Side-chain swaps in an antibody Fv against KhpA

The target was the RNA-binding protein KhpA from Clostridia: MSELVLFIAKSLVDNPDAVSVETKQDGDYTVIELHVAEGDMGKVIGKQGRIAKAIRTVVKAASVRENKKYMVEIA

The starting Fv, numbered sequentially along each chain, was: VH: EVQLEESGPELVKPGASVKISCKASGYAFVLSRMNWLRQKPGQGLEWIGWVITKVTYYNEKFKDKATLTADTSSSIVYMHLSSLTSDDNAVYFCTRTDLTDDETYWGEGTLLTVSS VL: DILMTQTPLSLPVSLGDQASISCRSSQSLLDDDGIFLLEWYLQKPGQSPTLLIYKASDRASGVPDRFSGSGSGTDFTLKISRVEAEDLGVYYCFQNGHYPLTFGAGTKLEVK

Here is the predicted structure of the unmutated complex.
């Protein structure tokens, strides 16, 4: 799952080398923490949060095969 | 403008395989859910599977018939159909759901005819 | 598999009439976010389907306001307030809340 989030984020930003993903467990959820360069925050959040929503939708769709719960946090 | 360009009609012999394509233009491909569906002559619509980037999910009915792949750098999805018979005669559609607004766009369809 | 039952299968109308098409799913289409994962499509003769309604009630871009979707749970309705000639064709409901994704059998809207 973290590789998928990393791939998507690198495709959206101006500085893909600054993109990183970390995971942690929070109860039933695996939390995927996405880090981008400060100047790229707008490209992963999007107007009215639409890009962040789309990323979360991709993660939810892909998670059906794993039977796991994921959360995406953009830091 | 979002547009989908499917490959042209296919006429193939029984037992052959075919690979059809769908190119998505405009919007960011990595935030798209790409579906393949079919419509047999005079019949309704059946969902085959989807691709999101390189992740795939299939209707169990089609797992042994269809293989979906994507070339994310070119924004093209492919569907490989194997061991073709006349039961596979249909128009095959690709669709693109923009995951930022949840709207879905359809390609023109690819007519597949399996005959000798 | 979720069964999507459309009624009627054929709907003859006069132009200018109101039309109403029903779609019933065998299971609830409510997702975790309180959204009903039900879509309506129109397939005109010789064409690809086009999206009319998503999330049960949201009109897609460019769709006239004479089209409206409603319903919840397992019961959904598409209404056309005044049928125009360009509205003729086959209407499908579609669910994307449960795998495999499934369509209704279609409702043919045609002139009496």
């Amino acid at each position: 799952m973290s590789e998928l989030v990393l791939f998507i984020a690198k495709s959206l930003v101006d500085n893909p080398d600054a993109v990183s993903v970390e995971t942690k467990q929070d109860g039933d959820y695996t939390v995927i923490e996405l880090h981008v360069a400060e100047g790229d925050m707008g490209k992963v959040i999007g107007k009215q949060g639409r890009i962040a929503k789309a990323i979360r939708t991709v993660v939810k769709a892909a998670s059906v095969r794993e039977n796991k719960k994921y959360m995406v946090e953009i830091a | 403008e979002v547009q989908l360009e499917e490959s042209g009609p296919e006429l193939v012999k029984p037992g052959a395989s075919v690979k059809i394509s769908c190119k998505a233009s405009g919007y960011a491909f990595v935030l798209s859910r790409m579906n393949w569906l079919r419509q047999k002559p005079g019949q309704g619509l059946e969902w085959i599977g989807w691709v999101i980037t390189k992740v795939t999910y299939y209707n169990e009915k089609f797992k042994d018939k269809a293989t979906l792949t994507a070339d994310t750098s070119s924004s093209i999805v492919y569907m490989h159909l194997s061991s073709l018979t006349s039961d596979d005669n249909a128009v095959y559609f690709c669709t693109r759901t923009d995951l930022t607004d949840d709207e879905t766009y359809w390609g023109e369809g690819t007519l597949l005819t399996v005959s000798s | 598999d979720i069964l999507m039952t459309q009624t009627p299968l054929s709907l003859p109308v006069s132009l200018g009439d109101q039309a109403s098409i029903s779609c019933r799913s065998s299971q609830s289409l409510l997702d975790d976010d309180g959204i009903f994962l039900l879509e309506w499509y129109l397939q005109k003769p010789g064409q690809s389907p086009t999206l009319l309604i998503y999330k049960a009630s949201d009109r897609a871009s460019g769709v006239p306001d004479r089209f409206s979707g409603s319903g919840s749970g397992t019961d959904f309705t598409l209404k056309i307030s005044r049928v125009e000639a360009e509205d003729l064709g086959v209407y499908y409901c579609f669910q994307n809340g449960h795998y495999p994704l499934t369509f209704g059998a279609g409702t043919k809207l045609e002139v009496k």

All structures and binding effects here were computed, and only experiments could confirm them.

The first round made heavy K54Y, in CDR-H2, and predicted binding improved. The lysine had found no lasting partner, whereas the tyrosine lay against target Leu4 and Phe7 and hydrogen bonded to the Leu4 backbone. A ring probably suited this nonpolar helix surface better than a flexible, charged chain. This variant became the incumbent, the design on which further swaps were made.

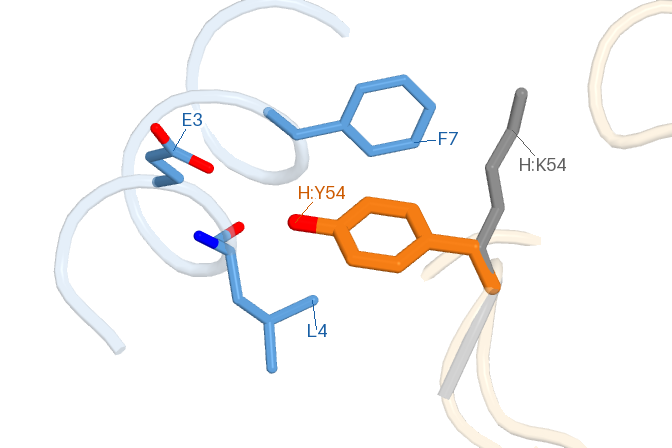
Heavy K54Y beside target Glu3, Leu4 and Phe7, with the old side chain gray, the new one orange and the target's residues blue. Throughout, dashed lines are the polar contacts of just the one model drawn; the description keeps to bonds found in a majority of the models.

Round two combined heavy T53V, L99G and D101T, and predicted binding was essentially unchanged. Heavy Thr53 had touched target Phe7, and valine also reached Leu4 and Ile8. In CDR-H3, glycine gave up most of the leucine's contact with target Ala54 and Thr57, along with a backbone hydrogen bond to Lys53, while heavy position 101 had no steady partner either way. Gains and losses may have cancelled, and the incumbent stayed.

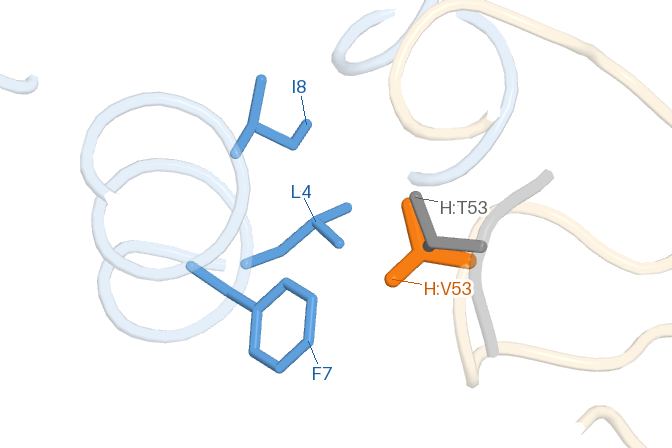
Heavy T53V with target Leu4, Phe7 and Ile8.

Round three tried heavy I52V, which was predicted to bind more weakly and was dropped. Both side chains rested on target Val58, so the contacts did not explain the difference. Valine is shorter by a carbon and may have filled the space less snugly.

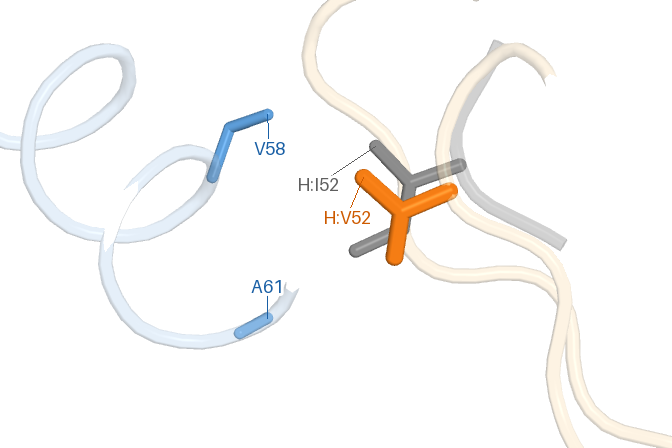
Heavy I52V with target Val58 and Ala61.

In round four, heavy I52L, Y54Q and L99V together ranked far lower than the incumbent. The original residues had engaged target Val58, the Leu4 and Phe7 patch, and Lys53, Ala54 and Thr57, respectively. The variant could not be placed reliably on the target. Altered branching and the loss of the ring were plausible causes, but no single swap could be blamed, and none was kept.

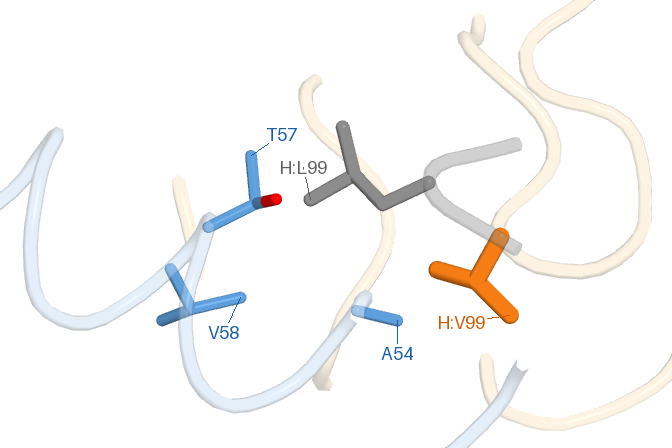
Heavy L99V, laid onto the earlier design's pose, with target Ala54, Thr57 and Val58.

Heavy V55I, in round five, was predicted to be tolerated, without benefit. Isoleucine met target Leu4 and Ala62 just as valine had, so the extra carbon apparently found nothing new to cover. The valine was retained.

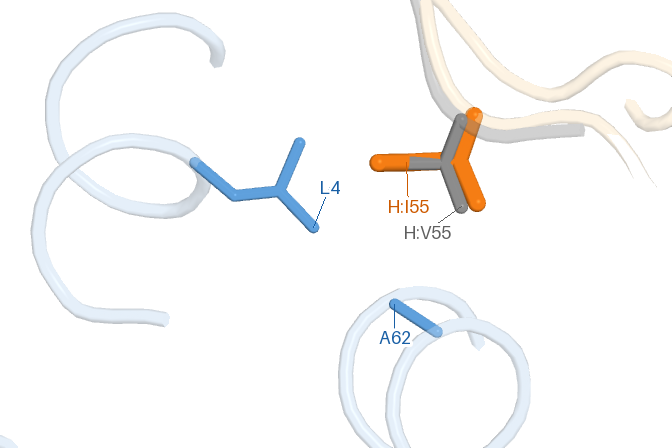
Heavy V55I with target Leu4 and Ala62.

Round six paired heavy V55I with heavy L99G and ranked about level with the incumbent, which stayed. Heavy Ile55 now touched target Leu4 and Arg65. Heavy Gly99 lost the leucine's contacts with target Ala54 and Thr57 but kept the backbone hydrogen bond to Lys53. Elsewhere, heavy Leu31, Trp50 and Ile52 picked up target Ile55, Ala62 and Ala61, respectively, while light Asp32 lost its salt bridge to target Lys60. The heavy Leu99 side chain therefore looked dispensable, perhaps because other residues settled closer without it.

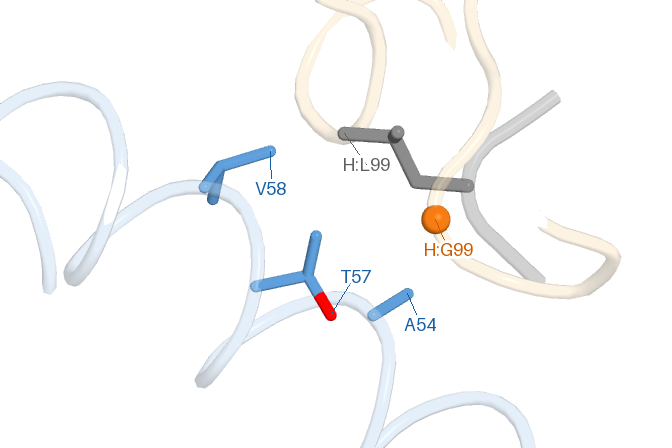
Heavy L99G with target Ala54, Thr57 and Val58.

Round seven made heavy L31A, in CDR-H1, and predicted affinity decreased sharply. The leucine had nestled among target Leu12, Ile51 and Ala54, and with alanine no trustworthy binding mode emerged. A methyl group was presumably too small to fill this hydrophobic site between helices, which suggested that the leucine anchored the interface. The swap was discarded.

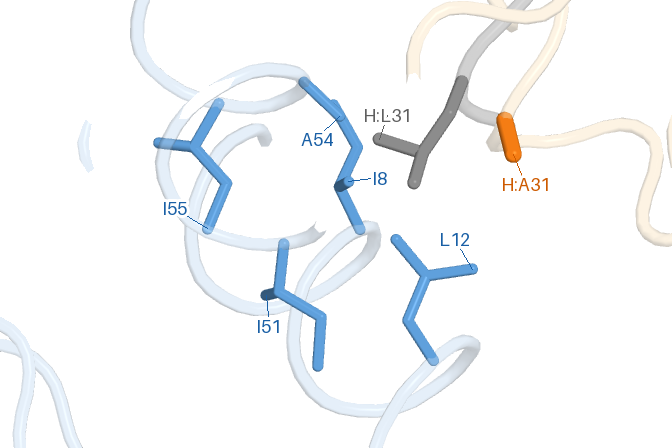
Heavy L31A with target Ile8, Leu12, Ile51, Ala54 and Ile55.

Round eight combined heavy L31D and L99V, and the variant was predicted to bind far more weakly. The Fv adopted a different pose, in which heavy Asp31 formed a salt bridge with target Arg56 in place of the leucine's hydrophobic contacts. Heavy Val99 kept none of the former hold on target Lys53, Ala54 and Thr57. Burying a carboxylate is costly and could have driven the move, although the swaps were not tested separately. Neither was carried forward.

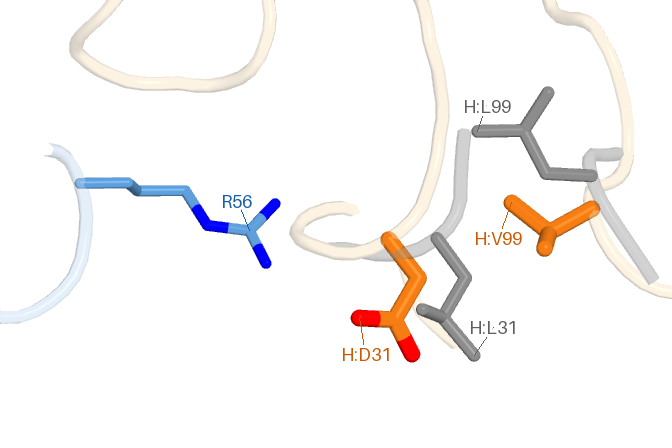
Heavy L31D and L99V with target Arg56, the old binder laid onto the new pose.

Heavy L31N, in round nine, ranked far lower and was set aside. Where leucine had sat against target Leu12, Ile51 and Ala54, asparagine left the whole placement uncertain. Since asparagine is uncharged and fairly close to leucine in shape, the site seemed to need nonpolar character as well as bulk.

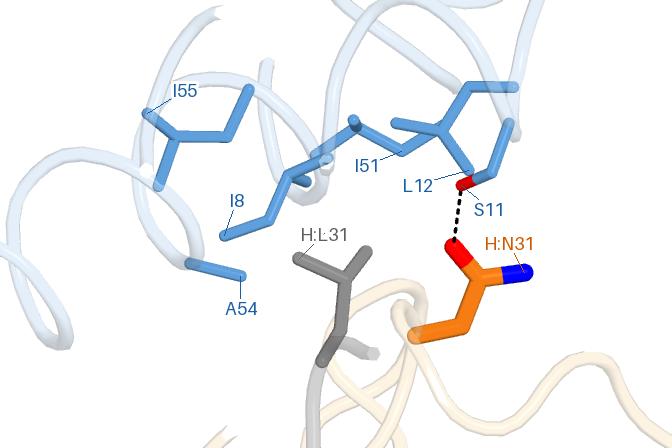
Heavy L31N with target Ile8, Ser11, Leu12, Ile51, Ala54 and Ile55.

Round ten brought together heavy R33I, L99G and D101T, and predicted affinity increased. Heavy Arg33 had only grazed target Thr57, whereas isoleucine sat against Ala61. Heavy Gly99 shed the leucine's side-chain contacts but kept the backbone hydrogen bond to target Lys53, which the previously unengaged heavy position 101 now brushed. Heavy Val30, Leu31 and Trp50 gained target Leu12, Ile55 and Ala62, respectively, although heavy Val55 left target Ala62 and light Asp32 lost its bridge to target Lys60.

Trading a long, charged side chain for a compact hydrophobic one was a tempting explanation, since the other two swaps had brought no net gain in round two. But R33I was never tried alone, so the credit belonged to the set, and all three entered the new incumbent.

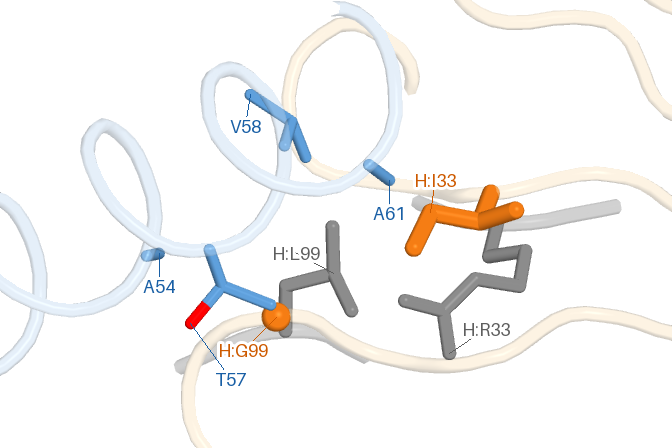
Heavy L99G and R33I with target Ala54, Thr57, Val58 and Ala61.

In round eleven, heavy T53V with light G97L was predicted to bind more tightly, and both swaps were kept. Heavy Thr53 had contacted target Leu4 and Phe7; valine, with a methyl in place of the hydroxyl, added Ile8, and heavy Val30 gained target Phe7. Light position 97, in CDR-L3, had no stable contact before or after. A better match to the nonpolar helix face was the visible change, but T53V had also been part of the neutral set in round two, and an indirect contribution from the light chain remained possible.

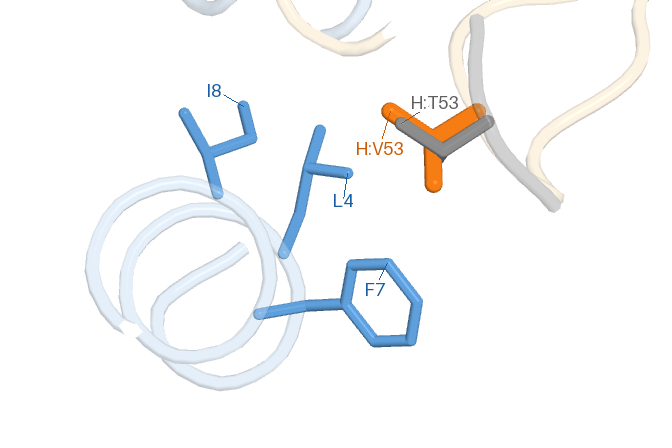
Heavy T53V with target Leu4, Phe7 and Ile8.

Round twelve made light D31V, D33S and Y99I, and predicted binding was reduced. In the incumbent, light Asp31 and Asp33 of CDR-L1 formed salt bridges with target Lys60, and light Tyr99 of CDR-L3 leaned on target Val64. None of the replacements held a steady contact. The loss of charge pairing, of the ring's reach, or of both probably accounted for the decline, and the incumbent stood.

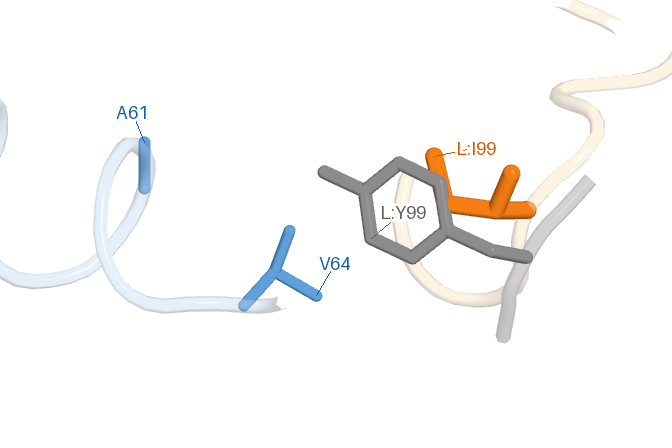
Light Y99I with target Ala61 and Val64.

Round thirteen paired heavy A28P with heavy I52V, a combination predicted to be tolerated but no better, and it was not adopted. Proline, like alanine, only skimmed target Leu12. Valine kept the isoleucine's contacts with target Val58 and Ala62 but lost Ala61. The same shortening had ranked lower in round three, so its cost seemed to depend on context; the contacts did not reveal whether the proline or the intervening swaps had offset it.

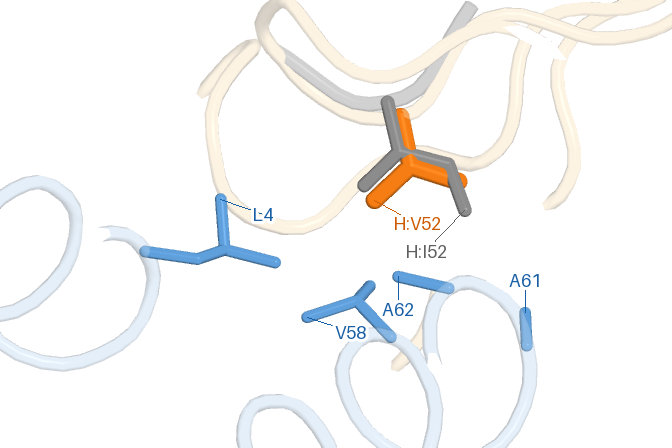
Heavy I52V with target Leu4, Val58, Ala61 and Ala62.

Heavy Y54F, in round fourteen, left predicted affinity about the same. Phenylalanine lost the hydrogen bond to the backbone of target Leu4, but still covered Leu4 and Phe7 and also touched Glu3. This suggested that the ring, more than its hydroxyl, lay behind the gain in the first round. The incumbent kept its tyrosine.

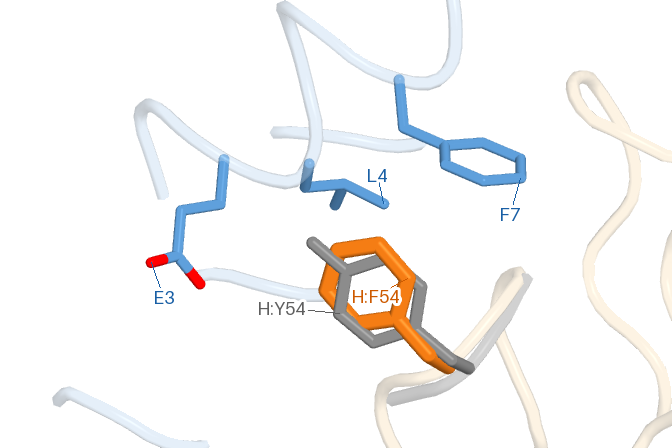
Heavy Y54F with target Glu3, Leu4 and Phe7.

Round fifteen tried heavy L31R and T56V, which together were predicted to be severely damaging and were rejected. Heavy Leu31 had been surrounded by target Leu12, Ile51, Ala54 and Ile55, and heavy Thr56 had made a backbone hydrogen bond with target Arg65. The variant yielded no dependable pose. A long, charged side chain in the hydrophobic site was the likelier cause, given the other replacements of heavy Leu31, though a cost from T56V could not be excluded.

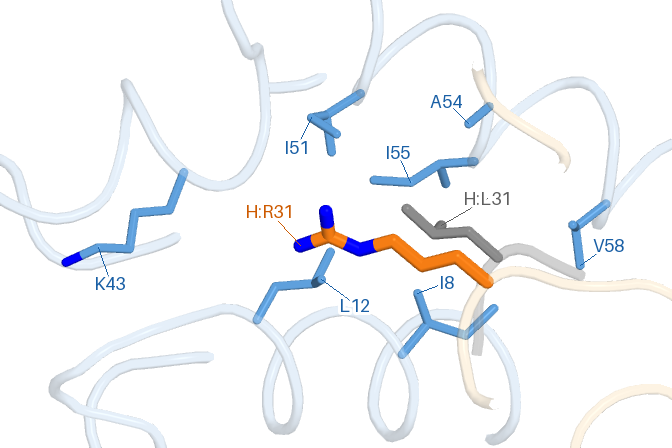
Heavy L31R, laid onto the earlier design's pose, with target Ile8, Leu12, Lys43, Ile51, Ala54, Ile55 and Val58.

The best design overall was the incumbent from round eleven, carrying heavy R33I, T53V, K54Y, L99G and D101T with light G97L. It ranked far higher than the start, and its interface was predicted with confidence. Its sequence was: VH: EVQLEESGPELVKPGASVKISCKASGYAFVLSIMNWLRQKPGQGLEWIGWVIVYVTYYNEKFKDKATLTADTSSSIVYMHLSSLTSDDNAVYFCTRTDGTTDETYWGEGTLLTVSS VL: DILMTQTPLSLPVSLGDQASISCRSSQSLLDDDGIFLLEWYLQKPGQSPTLLIYKASDRASGVPDRFSGSGSGTDFTLKISRVEAEDLGVYYCFQNLHYPLTFGAGTKLEVK

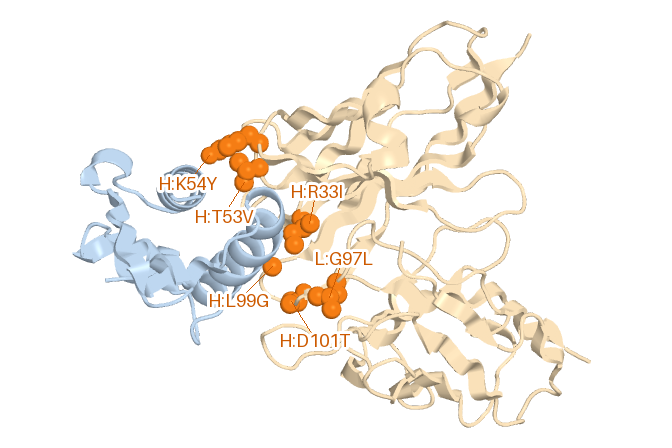
The whole final complex, with the target pale blue, the binder pale orange and the side chains that differ from the start as orange spheres.

Taken together, the predictions favored a binder that covered KhpA's helices with hydrophobic side chains from CDR-H1 and CDR-H2. The clearest preference was for leucine at heavy 31, among target Leu12, Ile51, Ala54 and Ile55. Target Leu4 and Phe7 suited an aromatic ring at heavy 54, either tyrosine or phenylalanine, with heavy Val30 and Val53 extending the cover to target Ile8. Along target Val58, Ala61 and Ala62, isoleucine was the safer choice at heavy 52, accompanied in the best design by heavy Ile33 and Trp50. Heavy 55 accepted valine or isoleucine, and glycine sufficed at heavy 99.

Around that core, the favored design met the target's lysines with acids, heavy Asp102 for Lys53 and light Asp31 and Asp33 for Lys60. It also kept backbone hydrogen bonds with target Lys53 and Arg65, and light Tyr99 against target Val64. The predictions argued most strongly against a small, polar or charged residue at heavy 31. They also disfavored changing heavy 52, 54 and 99 together to leucine, glutamine and valine, and stripping the light chain of those aspartates and that tyrosine at once.